The target is a DUF1353 domain-containing protein from Betaproteobacteria, possibly a single domain of it: MLSAQPQLSPWPEAEHYKLLTDYQIDTSAGPVTIPRHFHYDGASVPALAWQITYDPFHPDVMAPALVHDWLYYTHHIGTQVISREQADDILDDLFRRNGVGSTKRRIMTMAVKAAGGAVWANDPEDKSVLREIYAALIAEGLSDAQILQRYGLNQAMTH

The starting design is a 72-residue minibinder: GTFRRTIDVYGKDGVLGVTADLTKEEAIELRDESLKDLKHSTVISEEMKEIRKQKLNDMAREIKAEDEAENQ

Folding the sequences together gives this model.
Amino acid sequence: MLSAQPQLSPWPEAEHYKLLTDYQIDTSAGPVTIPRHFHYDGASVPALAWQITYDPFHPDVMAPALVHDWLYYTHHIGTQVISREQADDILDDLFRRNGVGSTKRRIMTMAVKAAGGAVWANDPEDKSVLREIYAALIAEGLSDAQILQRYGLNQAMTH
Amino acid sequence: GTFRRTIDVYGKDGVLGVTADLTKEEAIELRDESLKDLKHSTVISEEMKEIRKQKLNDMAREIKAEDEAENQ
């Protein structure tokens, strides 16, 4: 059964897509809530987002890749710090849930583990993206407490 | 048995080769799933689809021949 699809709008100026409404999904490490305004472009793992034969909008790929980008940017699920390996394992599990074949998942996981380390470790631009999302949510009237409770975003911005 | 192959993983910034050991059944599964995804893609050029399709079919054909030879 496919995961619910995120609601994305094109952002032509930057070659990526903006999340229009919060996206929530249960994972093996707990529920993940991704705030609106987050941009999906595969910057965390370009090879992963555009895997073997998928395009970025393939129904089996889009939600798992969005979650993976979010975890790579935040290193958190709620208040829990997660490892890169946990984020990669979550991606594999979400692909499995969506019906991606085991051989394809193995290849995709190997690609992510080979290519993703620099993006995970070296992300000062990613923190800027998180600060922009935080500012947008504040401007919409959410409190610091609501943002922390829903997304864990305040902790991710100081990590 | 298993047969070692380097599988091209296509990304935004290029191609990553991933080396994996595949059974005949795994290679056929991977090819069939990948061909289906290629057919439905709207972001991959027709020229590139043909190149990737040829690579996938070659991989499966080669492994089937190697498996047949192994069982003789």

The site centres on a helical stretch of the target, where nonpolar I107, M110 and A111 meet the binder's two strands. The binder's first helix presents acidic side chains to target T103, K104 and R106, and also reaches T53, Y54 and H58. All structures and outcomes here are computed, not measured, so real binding may differ. Each candidate is built from the best design so far, called the parent, and every substitution is in the binder.

The first candidate carries L30Y, in the first helix, where leucine rests against target T103 and K104. Next to the parent, this variant is predicted to bind better, and it becomes the new parent. Tyrosine keeps both contacts and adds target I107, although binder D37 loses its hydrogen bond to target H58. The ring probably helps by covering nonpolar surface beyond leucine's reach.

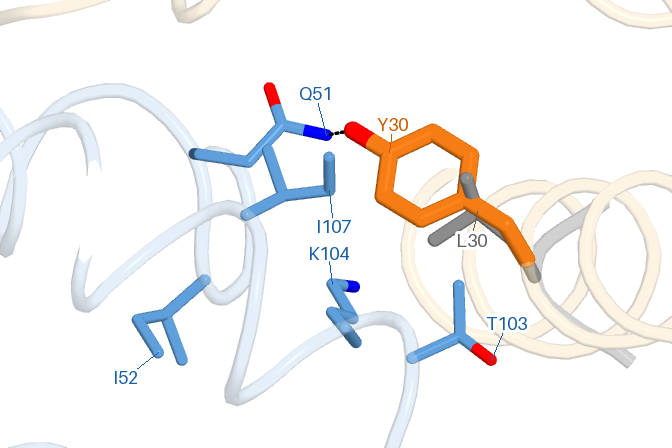
L30Y, with the old side chain gray, the new one orange, and target Q51, I52, T103, K104 and I107 blue. The close-ups each come from a single predicted structure, whose polar contacts are dashed; a bond that most other predictions lack is treated as absent in the text.

L16M changes a loop residue touching target A111, while T19L changes a second-strand residue that grazes target M110. Set against the parent, the variant is an equivalent binder in the prediction, so the parent stays. Methionine reaches target A115 as well as A111, and L19 remains at the fringe. Exchanging one flexible nonpolar chain for another in the loop seems to matter little.

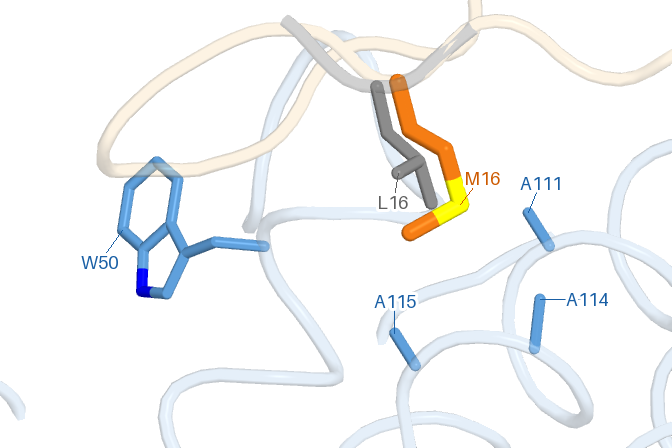
L16M beside target W50, A111, A114 and A115.

E29D comes with S41N. In the first helix, E29 hydrogen bonds to target T103 and the S102 backbone; loop residue S41 lies against target Y54 and bonds to its backbone. The pair leaves predicted binding about the same and is not kept. D29 loses steady contact and N41 only brushes target D55, which suggests that these bonds are dispensable here, or that a new contact between binder K12 and target A47 compensates.

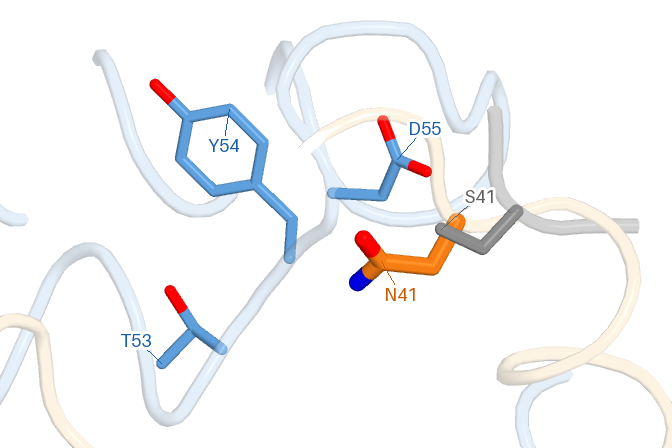
S41N beside target T53, Y54 and D55.

The next candidate pairs E29D with V9I, in the first strand, where valine touches target A111. Compared with the parent, it is predicted to bind far worse. Isoleucine meets target I52 instead of A111, and D29 again loses its hydrogen bonds. Since E29D is tolerated alongside S41N, suspicion falls on the extra bulk at position 9, though the combination may be responsible.

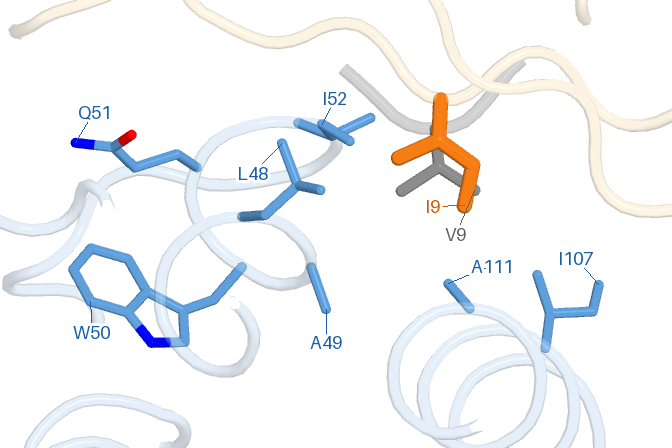
V9I among target L48, Q51, I52, I107 and A111.

L16S and S41R alter two loop residues, which contact target A111 and Y54 respectively. Against the parent, this variant is expected to be a far weaker binder. It cannot be placed reliably on the target, so its contacts are unknown. Serine removes nonpolar surface and arginine puts a long, charged chain where a small one sat; either could be costly.

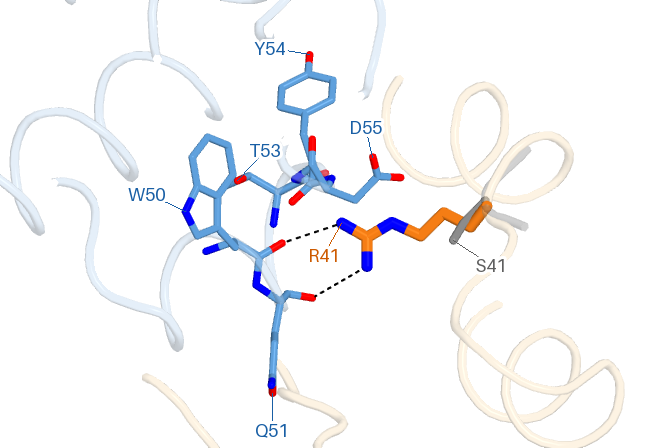
S41R with target W50, Q51, T53, Y54 and D55.

Y10F removes a hydroxyl from a first-strand residue that skims target Q51 and Y54, while Y30R replaces the ring lying on target T103, K104 and I107. Together they leave a far weaker predicted binder, with no dependable placement. A positive charge near target K104 and R106, in place of an aromatic ring, is a plausible cause, but Y10F may contribute.

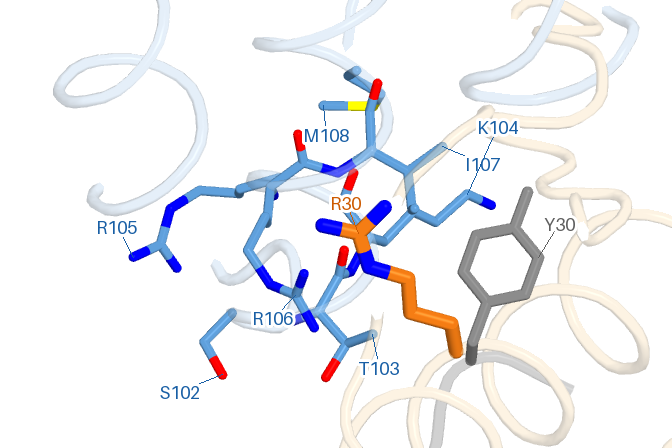
Y30R laid onto the parent's pose, with target T103, K104, R106 and I107.

V9N changes the valine against target A111, and G14S a loop glycine with no lasting target contact. Next to the parent, the variant is modelled to bind far worse, and its position on the target is uncertain. An amide is probably a poor match for the nonpolar surface at position 9, and losing glycine may also strain the loop.

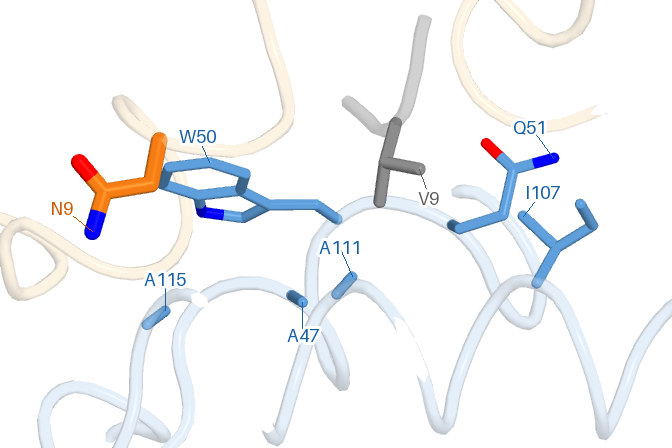
V9N overlaid on the parent's pose, with target W50, Q51, I107 and A111.

V15E alters a loop residue off the interface, and E26H a first-helix glutamate that touches target T103 and forms a salt bridge with R106. Set against the parent, this is a much weaker binder by prediction. Histidine still meets and hydrogen bonds to R106, but the salt bridge is gone and the binder shifts. Despite gains elsewhere, binder V9 and L16 leave target A111, and V18 leaves target M110. The charge pair may help hold the strands in position, though V15E cannot be excluded.

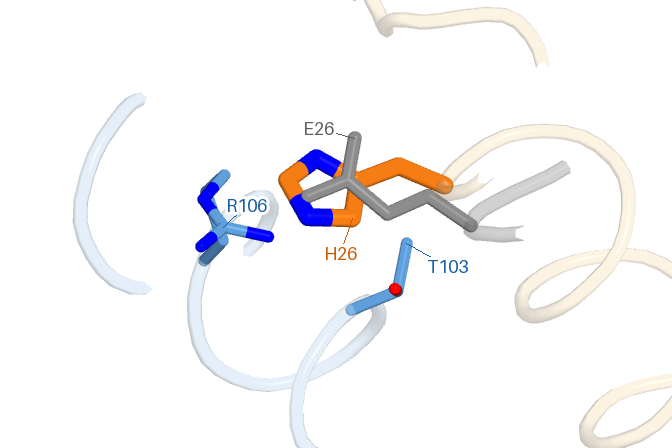
E26H beside target T103 and R106.

D8E lengthens a first-strand residue with no settled target contact, and Y30W enlarges the ring on target T103, K104 and I107. These leave the binder weaker in the prediction. E8 stays off the target, while tryptophan keeps K104 and I107 but loses T103. Binder E29 and E33 also lose their bonds to the target backbone, so the larger ring may disturb the seating of the helix.

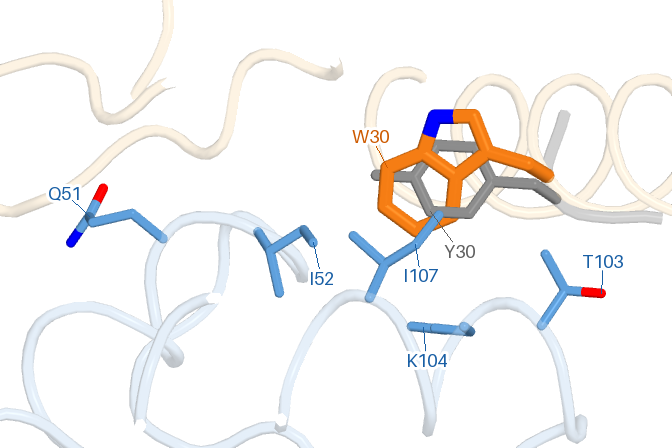
Y30W among target I52, T103, K104 and I107.

V43T acts alone, on a loop valine that touches target P56 in the parent. The variant is predicted to bind as well as the parent, which is retained. Threonine has nearly the shape of valine and keeps the contact, so this spot appears to accept a hydroxyl.

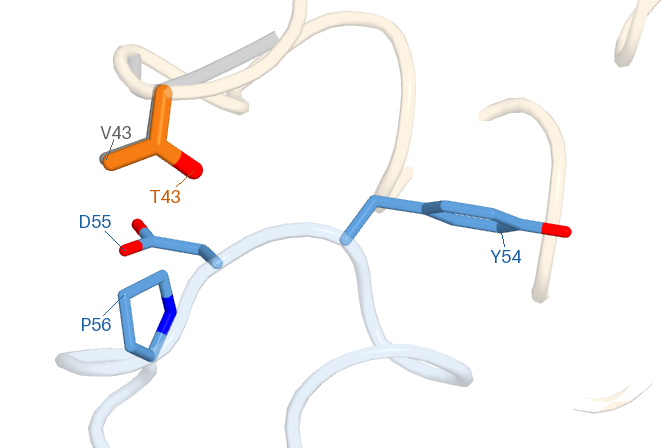
V43T beside target Y54, D55 and P56.

L22F replaces a loop leucine in glancing contact with target T103 and R106. Set against the parent, it is computed to be an equivalent binder and is not carried forward. Phenylalanine settles against target T103 and I107; the contacts do not explain why this brings no gain.

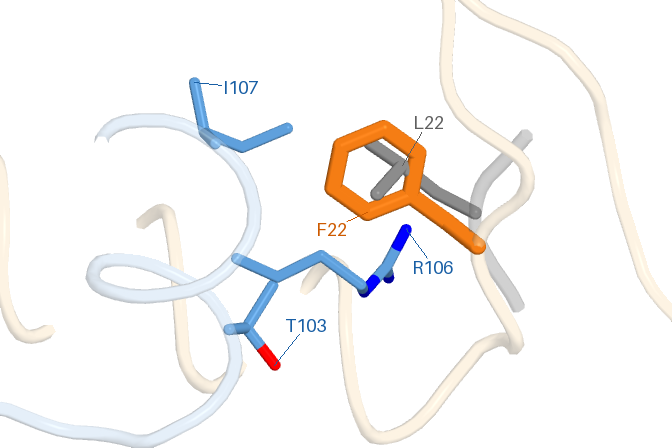
L22F beside target T103, R106 and I107.

I7L changes a first-strand residue lying on target I107, and E29D again shortens the glutamate bonded to target S102 and T103. The pair leaves predicted binding far weaker. Leucine still meets I107 and D29 only grazes T103, so the contacts hardly account for the size of the drop. Isoleucine's branching near the backbone favors strands, and that support may be missed.

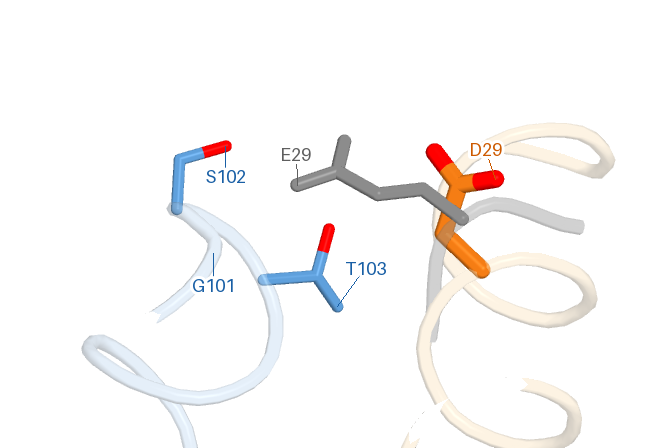
E29D beside target G101, S102 and T103.

E33D shortens a first-helix glutamate that lies along target K104 and hydrogen bonds to the G101 backbone. Next to the parent, the variant is expected to bind worse. Aspartate keeps the K104 contact but loses the bond. As this is a lone substitution that preserves charge, reach is the likely explanation.

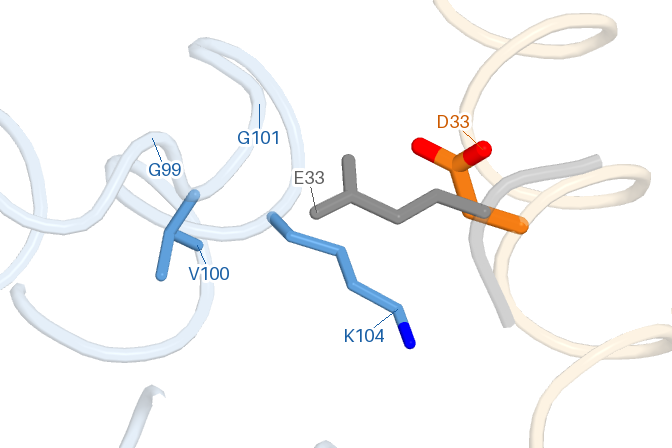
E33D with target G99, V100, G101 and K104.

V15S and I44K both fall in loops, where V15 has no regular target partner and I44 leans on target Y54. Relative to the parent, this candidate is a far weaker predicted binder. Neither new residue holds a target contact. Losing the nonpolar cover on Y54 is a reasonable explanation, but both candidates altering V15 fare badly, so that valine might matter to the binder's own shape.

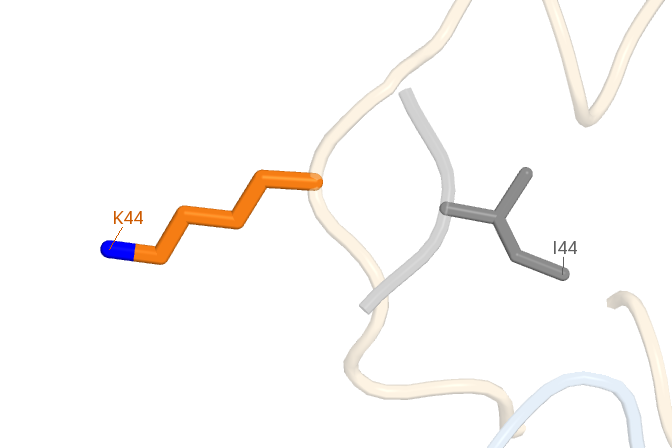
I44K, with the parent laid onto the new pose and no target residue near enough to draw.

G17L, in the second strand, comes with K36R, in the first helix; neither original residue consistently touches the target. The substitutions leave a stronger predicted binder, and both pass into the new parent. Leucine covers target A114 and A115, while R36 stays off the interface. Binder L22, Y30 and S34 gain contacts with target T103, I52 and Y54 respectively, and binder L16 lets go of A111. The added nonpolar cover is the likelier cause, although neither substitution is tested alone.

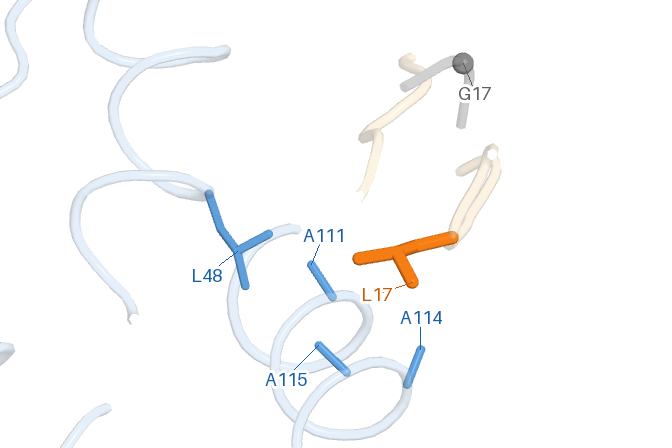
G17L, with the earlier binder laid onto the new pose, beside target L48, A111, A114 and A115.

V18A trims a second-strand valine lying on target M110 and A111, and E26F replaces the glutamate paired with target R106. Next to the new parent, the variant is predicted to bind far worse. Alanine keeps both neighbours, and phenylalanine touches target T103, R106 and I107. However, the salt bridge goes, along with binder D21's backbone bond to R106 and L22's contact with T103. As with histidine, a ring seems a poor replacement for the charge, though the smaller residue at 18 may also cost something.

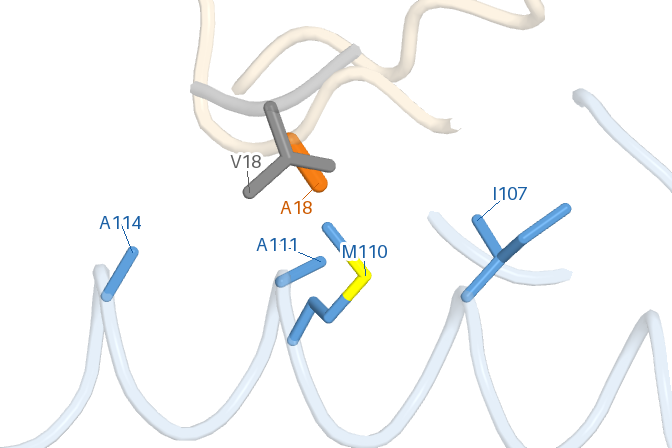
V18A among target I107, M110, A111 and A114.

I7N makes the residue on target I107 polar. Its companion, D37S, removes a first-helix aspartate that in this parent touches target T53, hydrogen bonds to H58 and forms a salt bridge with K104. Set against the parent, the variant is modelled as a far weaker binder. N7 remains against I107, S37 keeps only the H58 bond, and binder S41 switches its bond from target Y54 to D55. Both the lost charge pair and an amide on nonpolar surface could contribute.

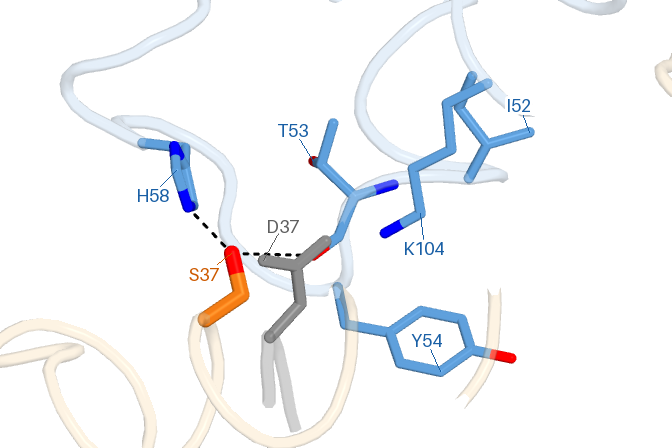
D37S with target T53, Y54, H58 and K104.

V9I returns at the valine on target A111, now with E33R at the glutamate contacting target G101 and K104. The pair leaves the binder weaker by prediction. Isoleucine this time keeps A111 and adds target Q51 and I107. Arginine gives up both of glutamate's contacts for a bond to the target G99 backbone, and binder S34 loses target Y54. Reversing the charge near K104 may be to blame, but its effect cannot be separated from that of V9I.

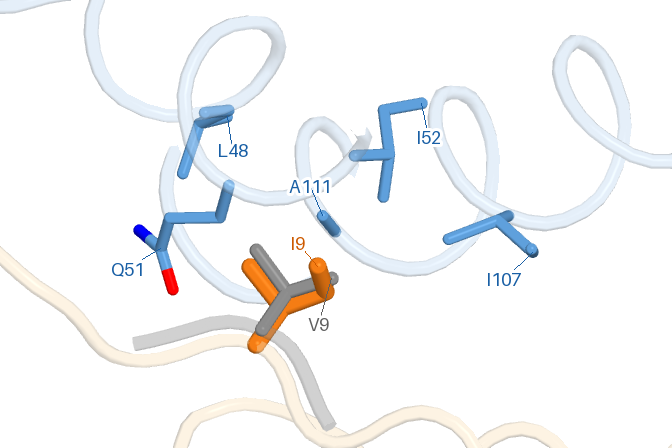
V9I among target L48, Q51, I52, I107 and A111.

The best design overall carries G17L, L30Y and K36R, and is predicted to bind far better than the start, with a confidently modelled interface: GTFRRTIDVYGKDGVLLVTADLTKEEAIEYRDESLRDLKHSTVISEEMKEIRKQKLNDMAREIKAEDEAENQ

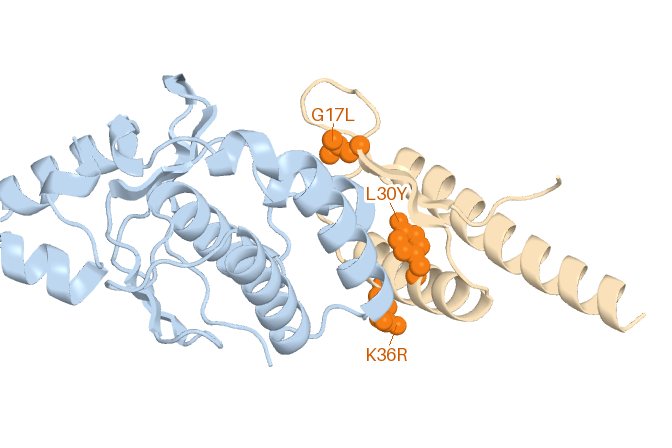
The final complex, with the target pale blue, the binder pale orange and the side chains that differ from the start as orange spheres.

For this target, the predictions favor nonpolar strand residues along the helical face from I107 to A115. Binder I7, V9, V18 and A20 cover target I107, M110 and A111, and a leucine at 17 extends that cover to A114 and A115. At binder position 30, tyrosine fares best of the residues tried, spanning target I52, T103, K104 and I107. A nonpolar residue at 44, against target W50 and Y54, also appears worth keeping.

Around these contacts, the predictions favor acidic side chains on the binder's first helix: glutamate at 26 for target R106, aspartate at 37 for K104, and glutamate at 33, long enough to reach the G101 backbone. Binder positions 22 and 43 each tolerate a substitution without predicted gain. Shortening E33 is the clearest thing to avoid. On the less certain evidence of paired substitutions, the predictions also disfavor removing those salt bridges, placing arginine near target K104, and making positions 7 and 9 polar or changing their shape.